# Mutations in a minibinder against a jacalin-type lectin domain

The target is a jacalin-type lectin domain-containing protein from the Brassicaceae.

Target sequence: MEMIRAGDTEWDHKGRTMISQIYISYNNLFITSIRFGYLENGTLVLSDKYGPSDGHSFRVVTLNENEYVTGLSGAQGKCGGIRNLTFHTNCGKHGPFGHDGIDASFIKIEIDPGIRDRRQFGGFFGSYRDECVSGIGLYFSPILSSQRVVEDENM

Starting binder sequence: MSKKEIQIGIMIGDKAPELTSPENVKKVLDELKEELDEEDYKIWKKEYLKMAKKVYDFYKKLNQ

The two are predicted to dock like this:
């Protein structure tokens, strides 16, 4: 197995749960940059732009007040780099964004961690290099049995 | 102030095979077993293994 090159830059938003906006730039080959907006203490907090290159297309996902991320799908070819992305939410899908080619070097994967509660989504993480976003993922939390509704004490 | 909760990462991209390799999956499961009671561990072992295998197999095929 080939090692991942040391030149990629990583980001990690572990614990940042209130995703509100996603800014996506892409060209005919790759997702070229991504930026996130989280609502924290009632204020939209924008992340850095991950990826120094801009694509020919720019899109913004705005999540509704009751909308949360449940999963992610994307496509990747043998040469690396993320070629397209779709964000799955309880309200549907946003995307696909990016190149949607159908040749044999371009296959899709969907990640469905079973998020069914807003509190299970734990933020995005990923990596980039000069020409593209090279990886993207999400954190999720299990629903623990200790978090099940306890019997009401009739207060 | 919320306390840190158990959080599992899953990704697509160049590092996904490393993150979902059999070796890393074993590490995650061992950590979950120590932190979760048996009921929660059994549920989350099943769900995590299913997703991690899907990702691992995808990248193994892609890199052939």

All structures and outcomes described here are computed predictions, and none has been tested by experiment.

## The binder's strand and the loop that follows it

The first variant changes binder Gly13 to Tyr. The glycine lies in the loop just after the strand, where its backbone hydrogen-bonds to target Gln76. The mutation is predicted to destabilize the complex severely, and no reliable binding arrangement emerges. There may be no room for a ring here, or the loop may need backbone angles that glycine adopts most easily.

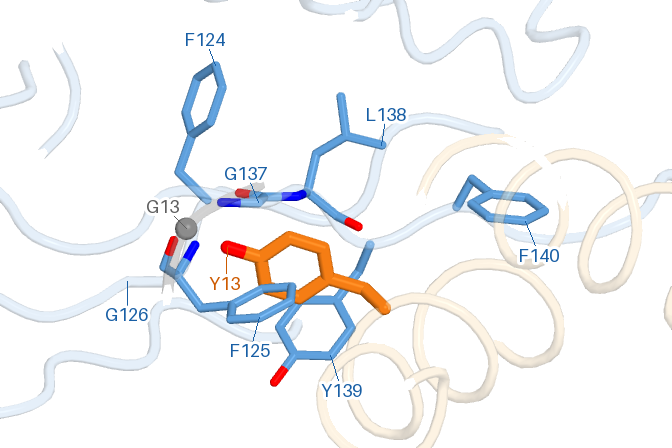
Gly13 to Tyr, overlaid on the parent pose near target Phe125, Leu138 and Tyr139, with the old side chain gray, the new one orange and target residues blue. Each close-up shows one of several predicted models, with close polar atoms joined by dashes; the text goes by what most predictions agree on, which may be fewer bonds.

Binder Ile12 to Val shortens a strand residue that packs against target Gly74, Ile82, Ile109, Ile111 and Ile136. This variant is expected to be a weaker binder. Valine keeps the backbone hydrogen bond to target Ile136 but packs only against Ile107 and Ile109, while binder Ile10 loses contact with target Phe140. The smaller side chain probably underfills a hydrophobic pocket.

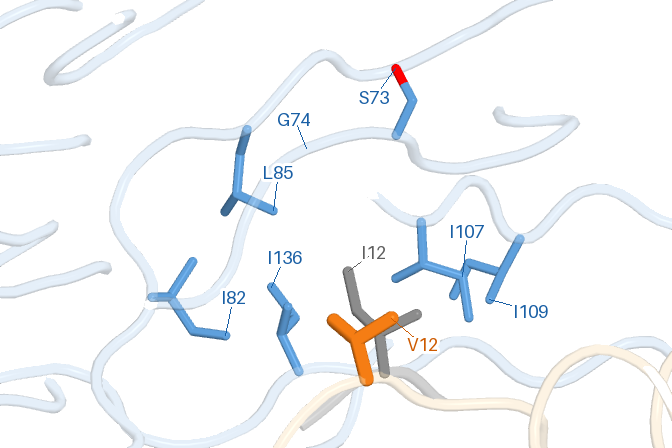
Ile12 to Val, with target Gly74, Ile82, Ile107, Ile109 and Ile136.

The next variant combines Lys15 to Phe with Leu62 to Glu. The loop lysine touches target Ile4 and forms a salt bridge with Glu10, while the leucine, in the binder's third helix, rests on target Ile107. The calculation strongly disfavors the pair and cannot place the binder with confidence. Losing the salt bridge or putting a charge beside a hydrophobic residue could each be responsible.

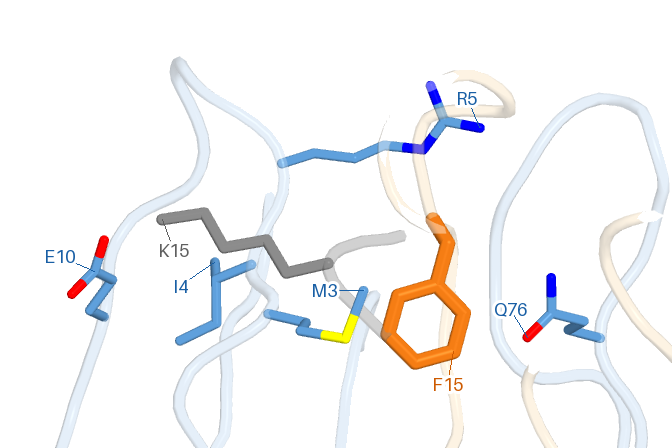
Lys15 to Phe, with target Ile4, Arg5 and Glu10.

Binder Ile10 to Gln alters a strand residue that packs on target Ile111 and Phe140 and pairs its backbone with Leu138. The change is predicted to weaken binding greatly, leaving no dependable pose. A polar amide is probably a poor substitute among these nonpolar neighbors, and glutamine is also less inclined than isoleucine to form a strand.

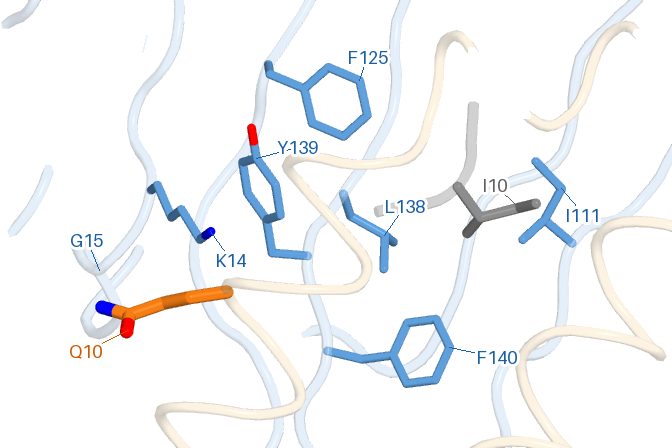
Ile10 to Gln, overlaid on the parent pose, with target Ile111, Leu138 and Phe140.

Ile8 to Tyr is then paired with Gly13 to Tyr. Binder Ile8 meets target Phe140 through both side-chain packing and backbone hydrogen bonding, and Gly13 bonds to target Gln76. A far weaker binder is expected, with no well-defined placement. Since Tyr13 alone has the same effect, little can be learned about Tyr8.

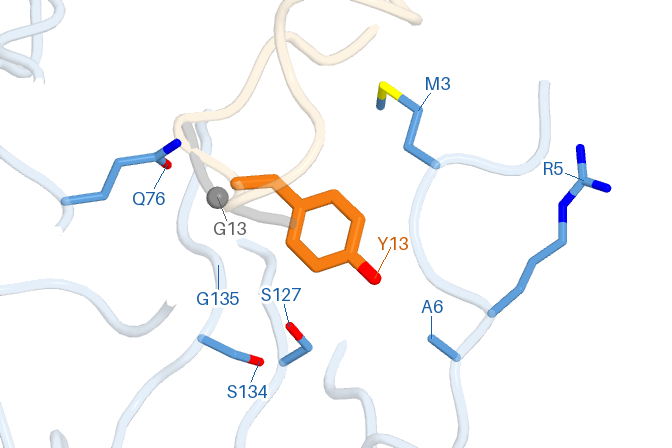
Gly13 to Tyr, with target Gln76, Ser127 and Ser134.

## The third helix and the strand

One variant joins Asp37 to Arg with Met51 to Phe. The aspartate, in a binder loop, makes no lasting contact with the target, whereas the helical methionine packs on target Pro113 and Phe140. Together the mutations are predicted to destabilize the complex heavily, and the binder's position becomes uncertain. A rigid ring may fit poorly where methionine can bend, although the charge reversal could also contribute.

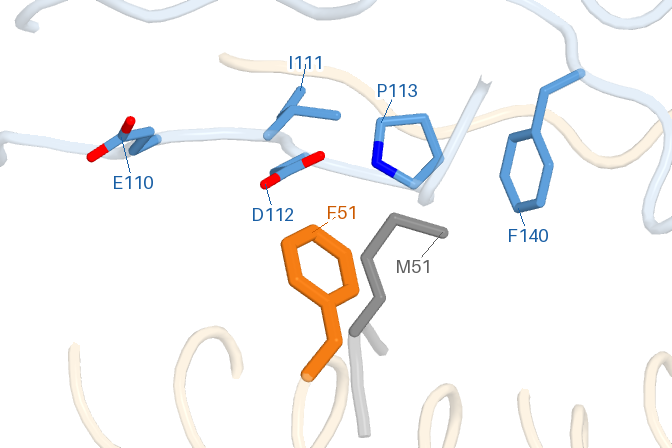
Met51 to Phe, with target Ile111, Pro113 and Phe140.

Asp14 to Arg comes with Val55 to Pro. Binder Asp14 forms a salt bridge with target Arg129, hydrogen-bonds to Gln76 and the backbone of Ser134, and lies near the like-charged Asp8. Binder Val55 packs on target Ile109. This combination is strongly disfavored by the calculation, which finds no convincing complex. Arginine could repel target Arg129, and proline, lacking a backbone amide hydrogen, could break the helix.

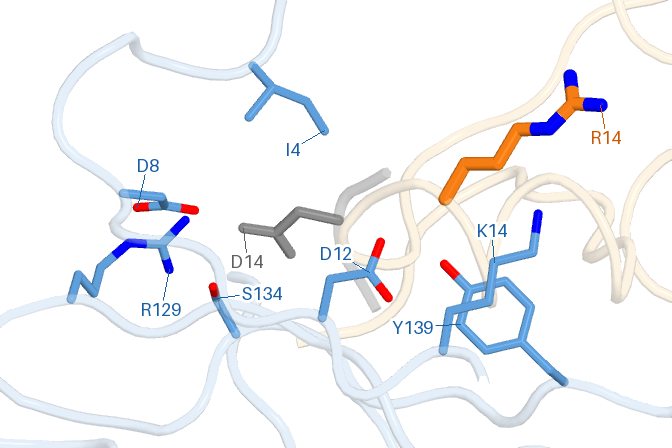
Asp14 to Arg, overlaid on the parent pose, with target Asp8, Arg129 and Ser134.

Another variant pairs Gly9 to Phe with Asp14 to Ser. The strand glycine only grazes target Phe125, Leu138 and Tyr139, and the aspartate makes the polar contacts just described. Predicted binding is much weaker, although the binder still docks. Phe9 packs on target Phe125 and Tyr139. Ser14 touches target Ile4 and bonds to Ser127 and Ser134, but the links to Arg129 and Gln76 are gone. The new contacts do not explain so large a loss, and neither mutation can be singled out.

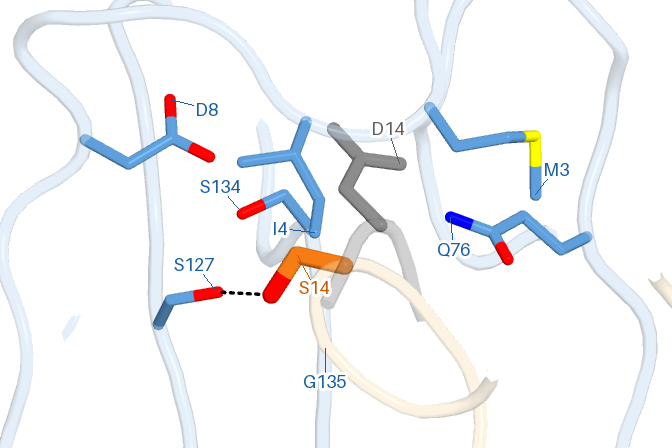
Asp14 to Ser, with target Ile4, Asp8, Ser127 and Ser134.

Ile8 to Ser and Lys54 to Pro alter the strand and helix together. The isoleucine lies against target Phe140, and the lysine hydrogen-bonds to the backbone of target Glu110. The variant is predicted to destabilize the complex sharply and has no trustworthy pose. Serine offers little hydrophobic surface and proline probably distorts the helix, so either could account for the result.

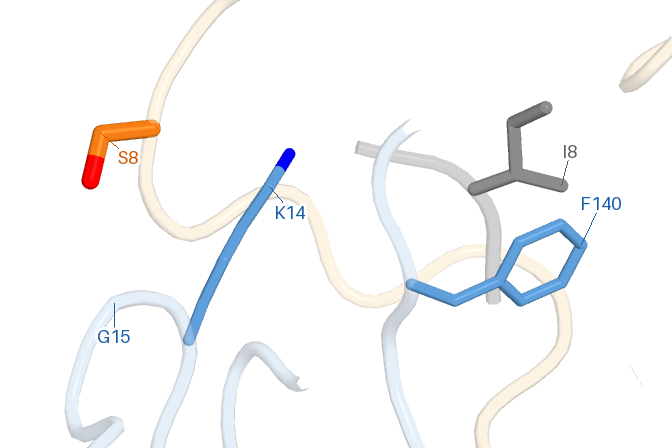
Ile8 to Ser, overlaid on the parent pose, with target Lys14, Gly15 and Phe140.

## The loops flanking the strand

Binder Gly13 to Leu places an aliphatic side chain on the residue whose backbone bonds to target Gln76. The calculation disfavors it by a wide margin and again settles on no clear arrangement. Because leucine behaves like tyrosine, the difficulty probably lies in bulk or backbone geometry, and is not peculiar to aromatic rings.

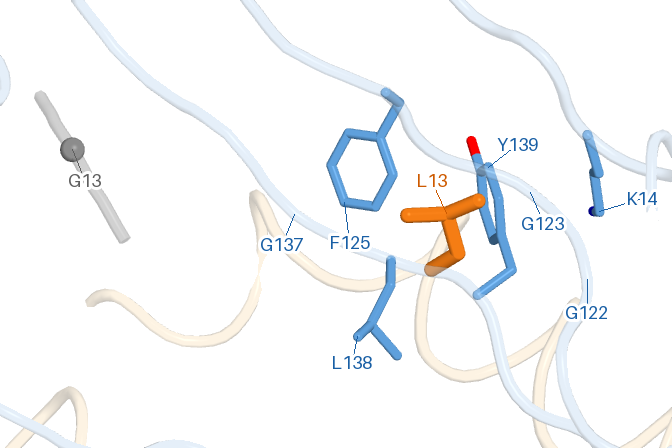
Gly13 to Leu, overlaid on the parent pose, with target Phe125, Leu138 and Tyr139.

Binder Asp14 to His replaces the carboxylate that pairs with target Arg129 and sits close to Asp8. This mutation is predicted to stabilize the complex, and the variant becomes the parent sequence. Histidine retains the backbone bond to target Ser134, packs against Ile4, Asp8, Glu10 and Ser127, and hydrogen-bonds to Asp8 and Ser127. Elsewhere, binder Ile6 gains contact with target Pro142, and binder Tyr59 with target Met3. A largely neutral ring probably relieves repulsion from Asp8 while adding packing surface, enough to outweigh the lost salt bridge.

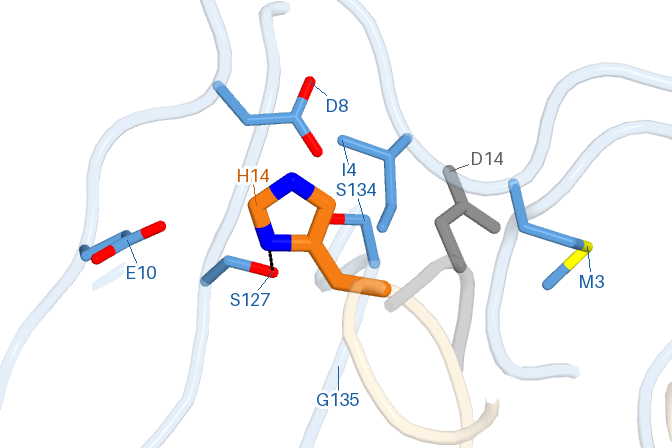
Asp14 to His, with target Ile4, Asp8, Glu10 and Ser127.

On this background, Gly13 to Met is combined with Val55 to Trp, changing the binder residues that meet target Gln76 and Ile109, respectively. The result is expected to be a much weaker binder, with no reliably modelled interface. Met13 fits the earlier pattern at this position, which leaves the effect of Trp55 unknown.

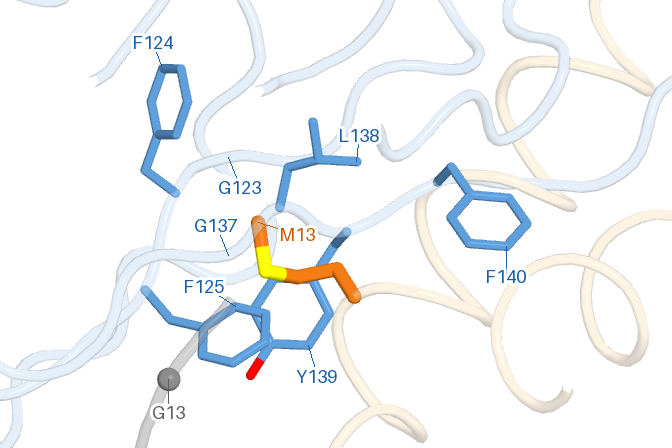
Gly13 to Met, overlaid on the parent pose, with target Phe125, Leu138 and Phe140.

Ile6 to Met is next paired with Gly13 to Phe. Binder Ile6, in the loop before the strand, packs on target Pro142 and bonds through its backbone to Ser141, while Gly13 adjoins target Gln76. The pair is predicted to weaken binding drastically, and docking is again unresolved. Phe13 is the likelier cause, although Met6 cannot be excluded.

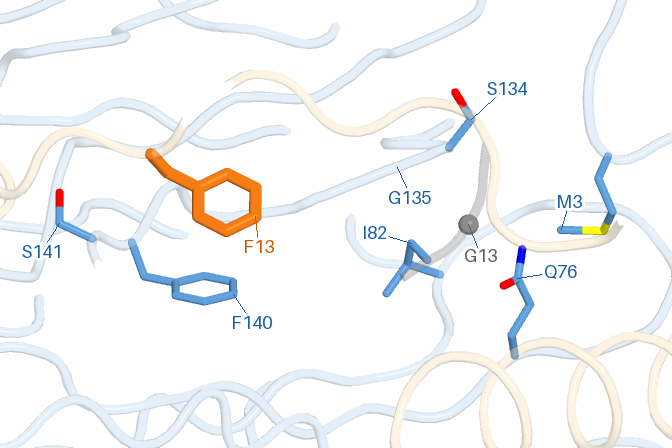
Gly13 to Phe, overlaid on the parent pose, with target Gln76, Ser134 and Gly135.

Binder Gln7 to Phe changes a loop residue that packs on target Lys14 and Tyr139 and hydrogen-bonds to the backbone of Gly15. The calculation is essentially indifferent, so the parent sequence stays. The ring spreads over target Lys14, Gly15, Gly122, Tyr139 and Ser141, but the bond to Gly15 disappears, as does one between binder Asp40 and target Ser145. Added packing may simply balance lost hydrogen bonding.

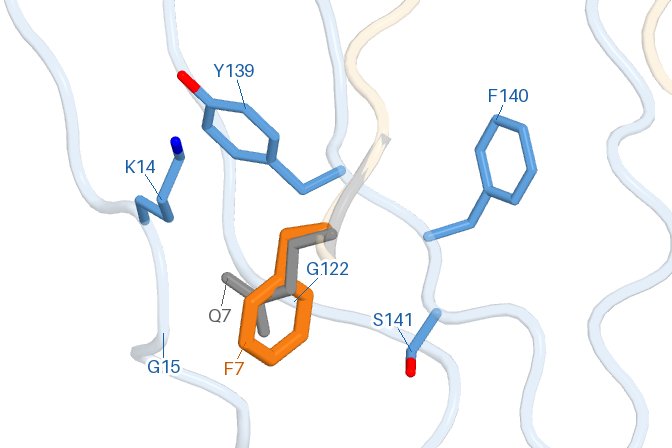
Gln7 to Phe, with target Lys14, Gly15, Gly122, Tyr139 and Ser141.

## The third helix and the loop before the strand

Binder Leu62 to Lys puts a charge on a residue that now packs against target Met3, Gln76, Gly77 and Ile107. Predicted binding is about unchanged, and the mutation is not retained. Lysine still packs on target Gln76 and hydrogen-bonds to the backbones of Gln76 and Gly77. The binder shifts, gaining some hydrophobic contacts while His14 loses its bond to target Asp8. Lysine's long aliphatic stem probably stands in for part of the leucine.

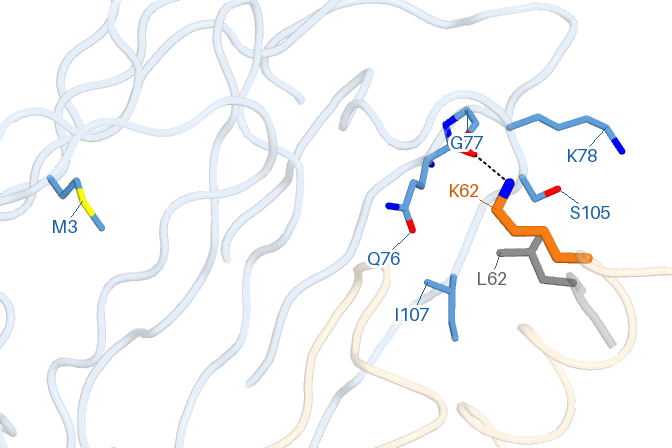
Leu62 to Lys, with target Met3, Gln76, Gly77 and Ile107.

Gln7 to Phe returns alongside Asn63 to Leu. The glutamine contacts target Lys14, Gly15 and Tyr139, while the asparagine, near the end of the helix, only brushes target Met1 and Met3. This variant is expected to be a stronger binder, and both mutations pass into the parent sequence. Phe7 packs as it did before, and Leu63 reaches target Ile4, which binder His14 no longer touches. Binder Met51 and Lys54 also gain packing on target Ile111 and Ile109, respectively. Since Phe7 alone is neutral, the benefit probably comes from the hydrophobic Leu63, by itself or in concert with Phe7.

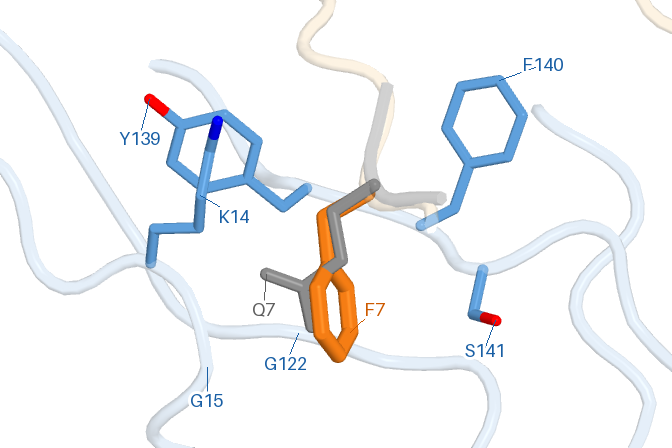
Gln7 to Phe, with target Lys14, Gly15, Tyr139 and Ser141.

Ile6 to Met is now combined with Met51 to Trp. Binder Ile6 contacts target Ser141 and Pro142, and Met51 packs on target Ile111, Asp112 and Pro113. The calculation strongly disfavors this variant. Met6 preserves the isoleucine's contacts, but Trp51 only skims target Ile109 and Ile111. Binder Lys54 loses its bond to target Glu110, and binder Phe58 loses its packing on target Lys108 and Ile109. The large indole may push the helix away, though neither mutation is examined alone.

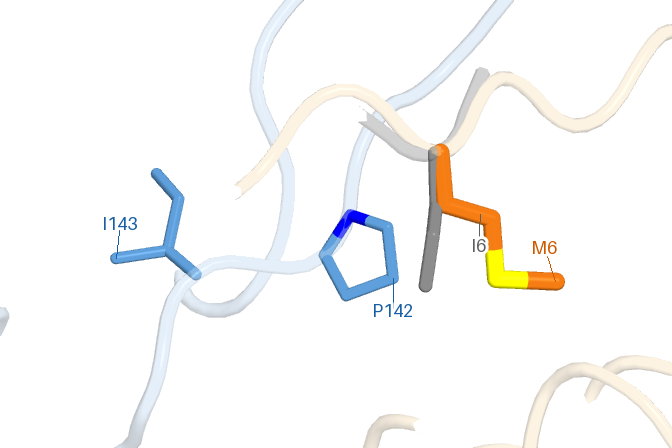
Ile6 to Met, with target Pro142 and Ile143.

Binder Leu62 to Gly removes a side chain that, in this parent, packs on target Gln76. The mutation is predicted to weaken binding and is set aside. Glycine makes no persistent target contact and may also loosen the helix. Given that lysine is tolerated, the position seems to need a side chain long enough to reach the target.

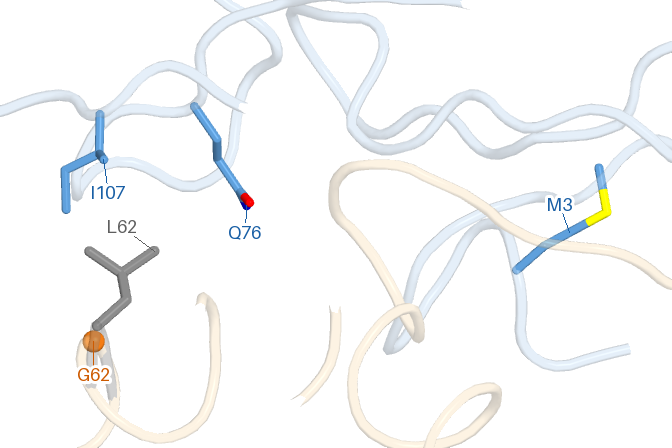
Leu62 to Gly, with target Met3, Gln76 and Ile107.

## What the target wants from a binder

The best design carries Gln7 to Phe, Asp14 to His and Asn63 to Leu. It is expected to be a much stronger binder than the starting sequence, and its interface is modelled with confidence.

Final binder sequence: MSKKEIFIGIMIGHKAPELTSPENVKKVLDELKEELDEEDYKIWKKEYLKMAKKVYDFYKKLLQ

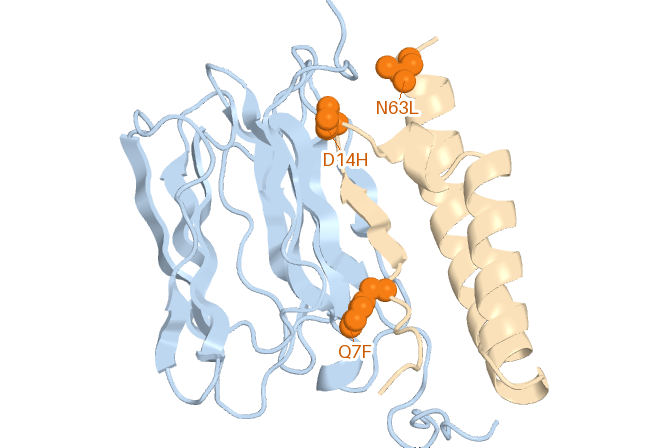
The whole final complex, with the target pale blue, the binder pale orange and the side chains that differ from the start as orange spheres.

The predictions favor a binder strand whose positions 8, 10 and 12 pair with the backbones of target Phe140, Leu138 and Ile136. Their hydrophobic side chains cover target Phe140, Ile111, Ile109 and Ile82, with isoleucine preferred to glutamine at 10 and to valine at 12. In the following loop, the calculations favor glycine at 13 and histidine over aspartate at 14, beside target Asp8. Binder Lys15 keeps a salt bridge with target Glu10.

The third helix supplies the other main surface, with binder Met51, Lys54, Val55 and Phe58 lying along target residues 107 to 113. Position 62 accepts leucine or lysine against target Gln76. Leucine at 63, against target Ile4, is favored in combination with phenylalanine at 7, against target Tyr139.

The clearest things to avoid, according to the predictions, are a bulky residue at 13, a polar one at 10 and shortened side chains at 12 or 62. Aromatic rings at 9 or 51 and prolines at 54 or 55 also appear in strongly disfavored variants, but always beside another mutation, so the case against them is less certain.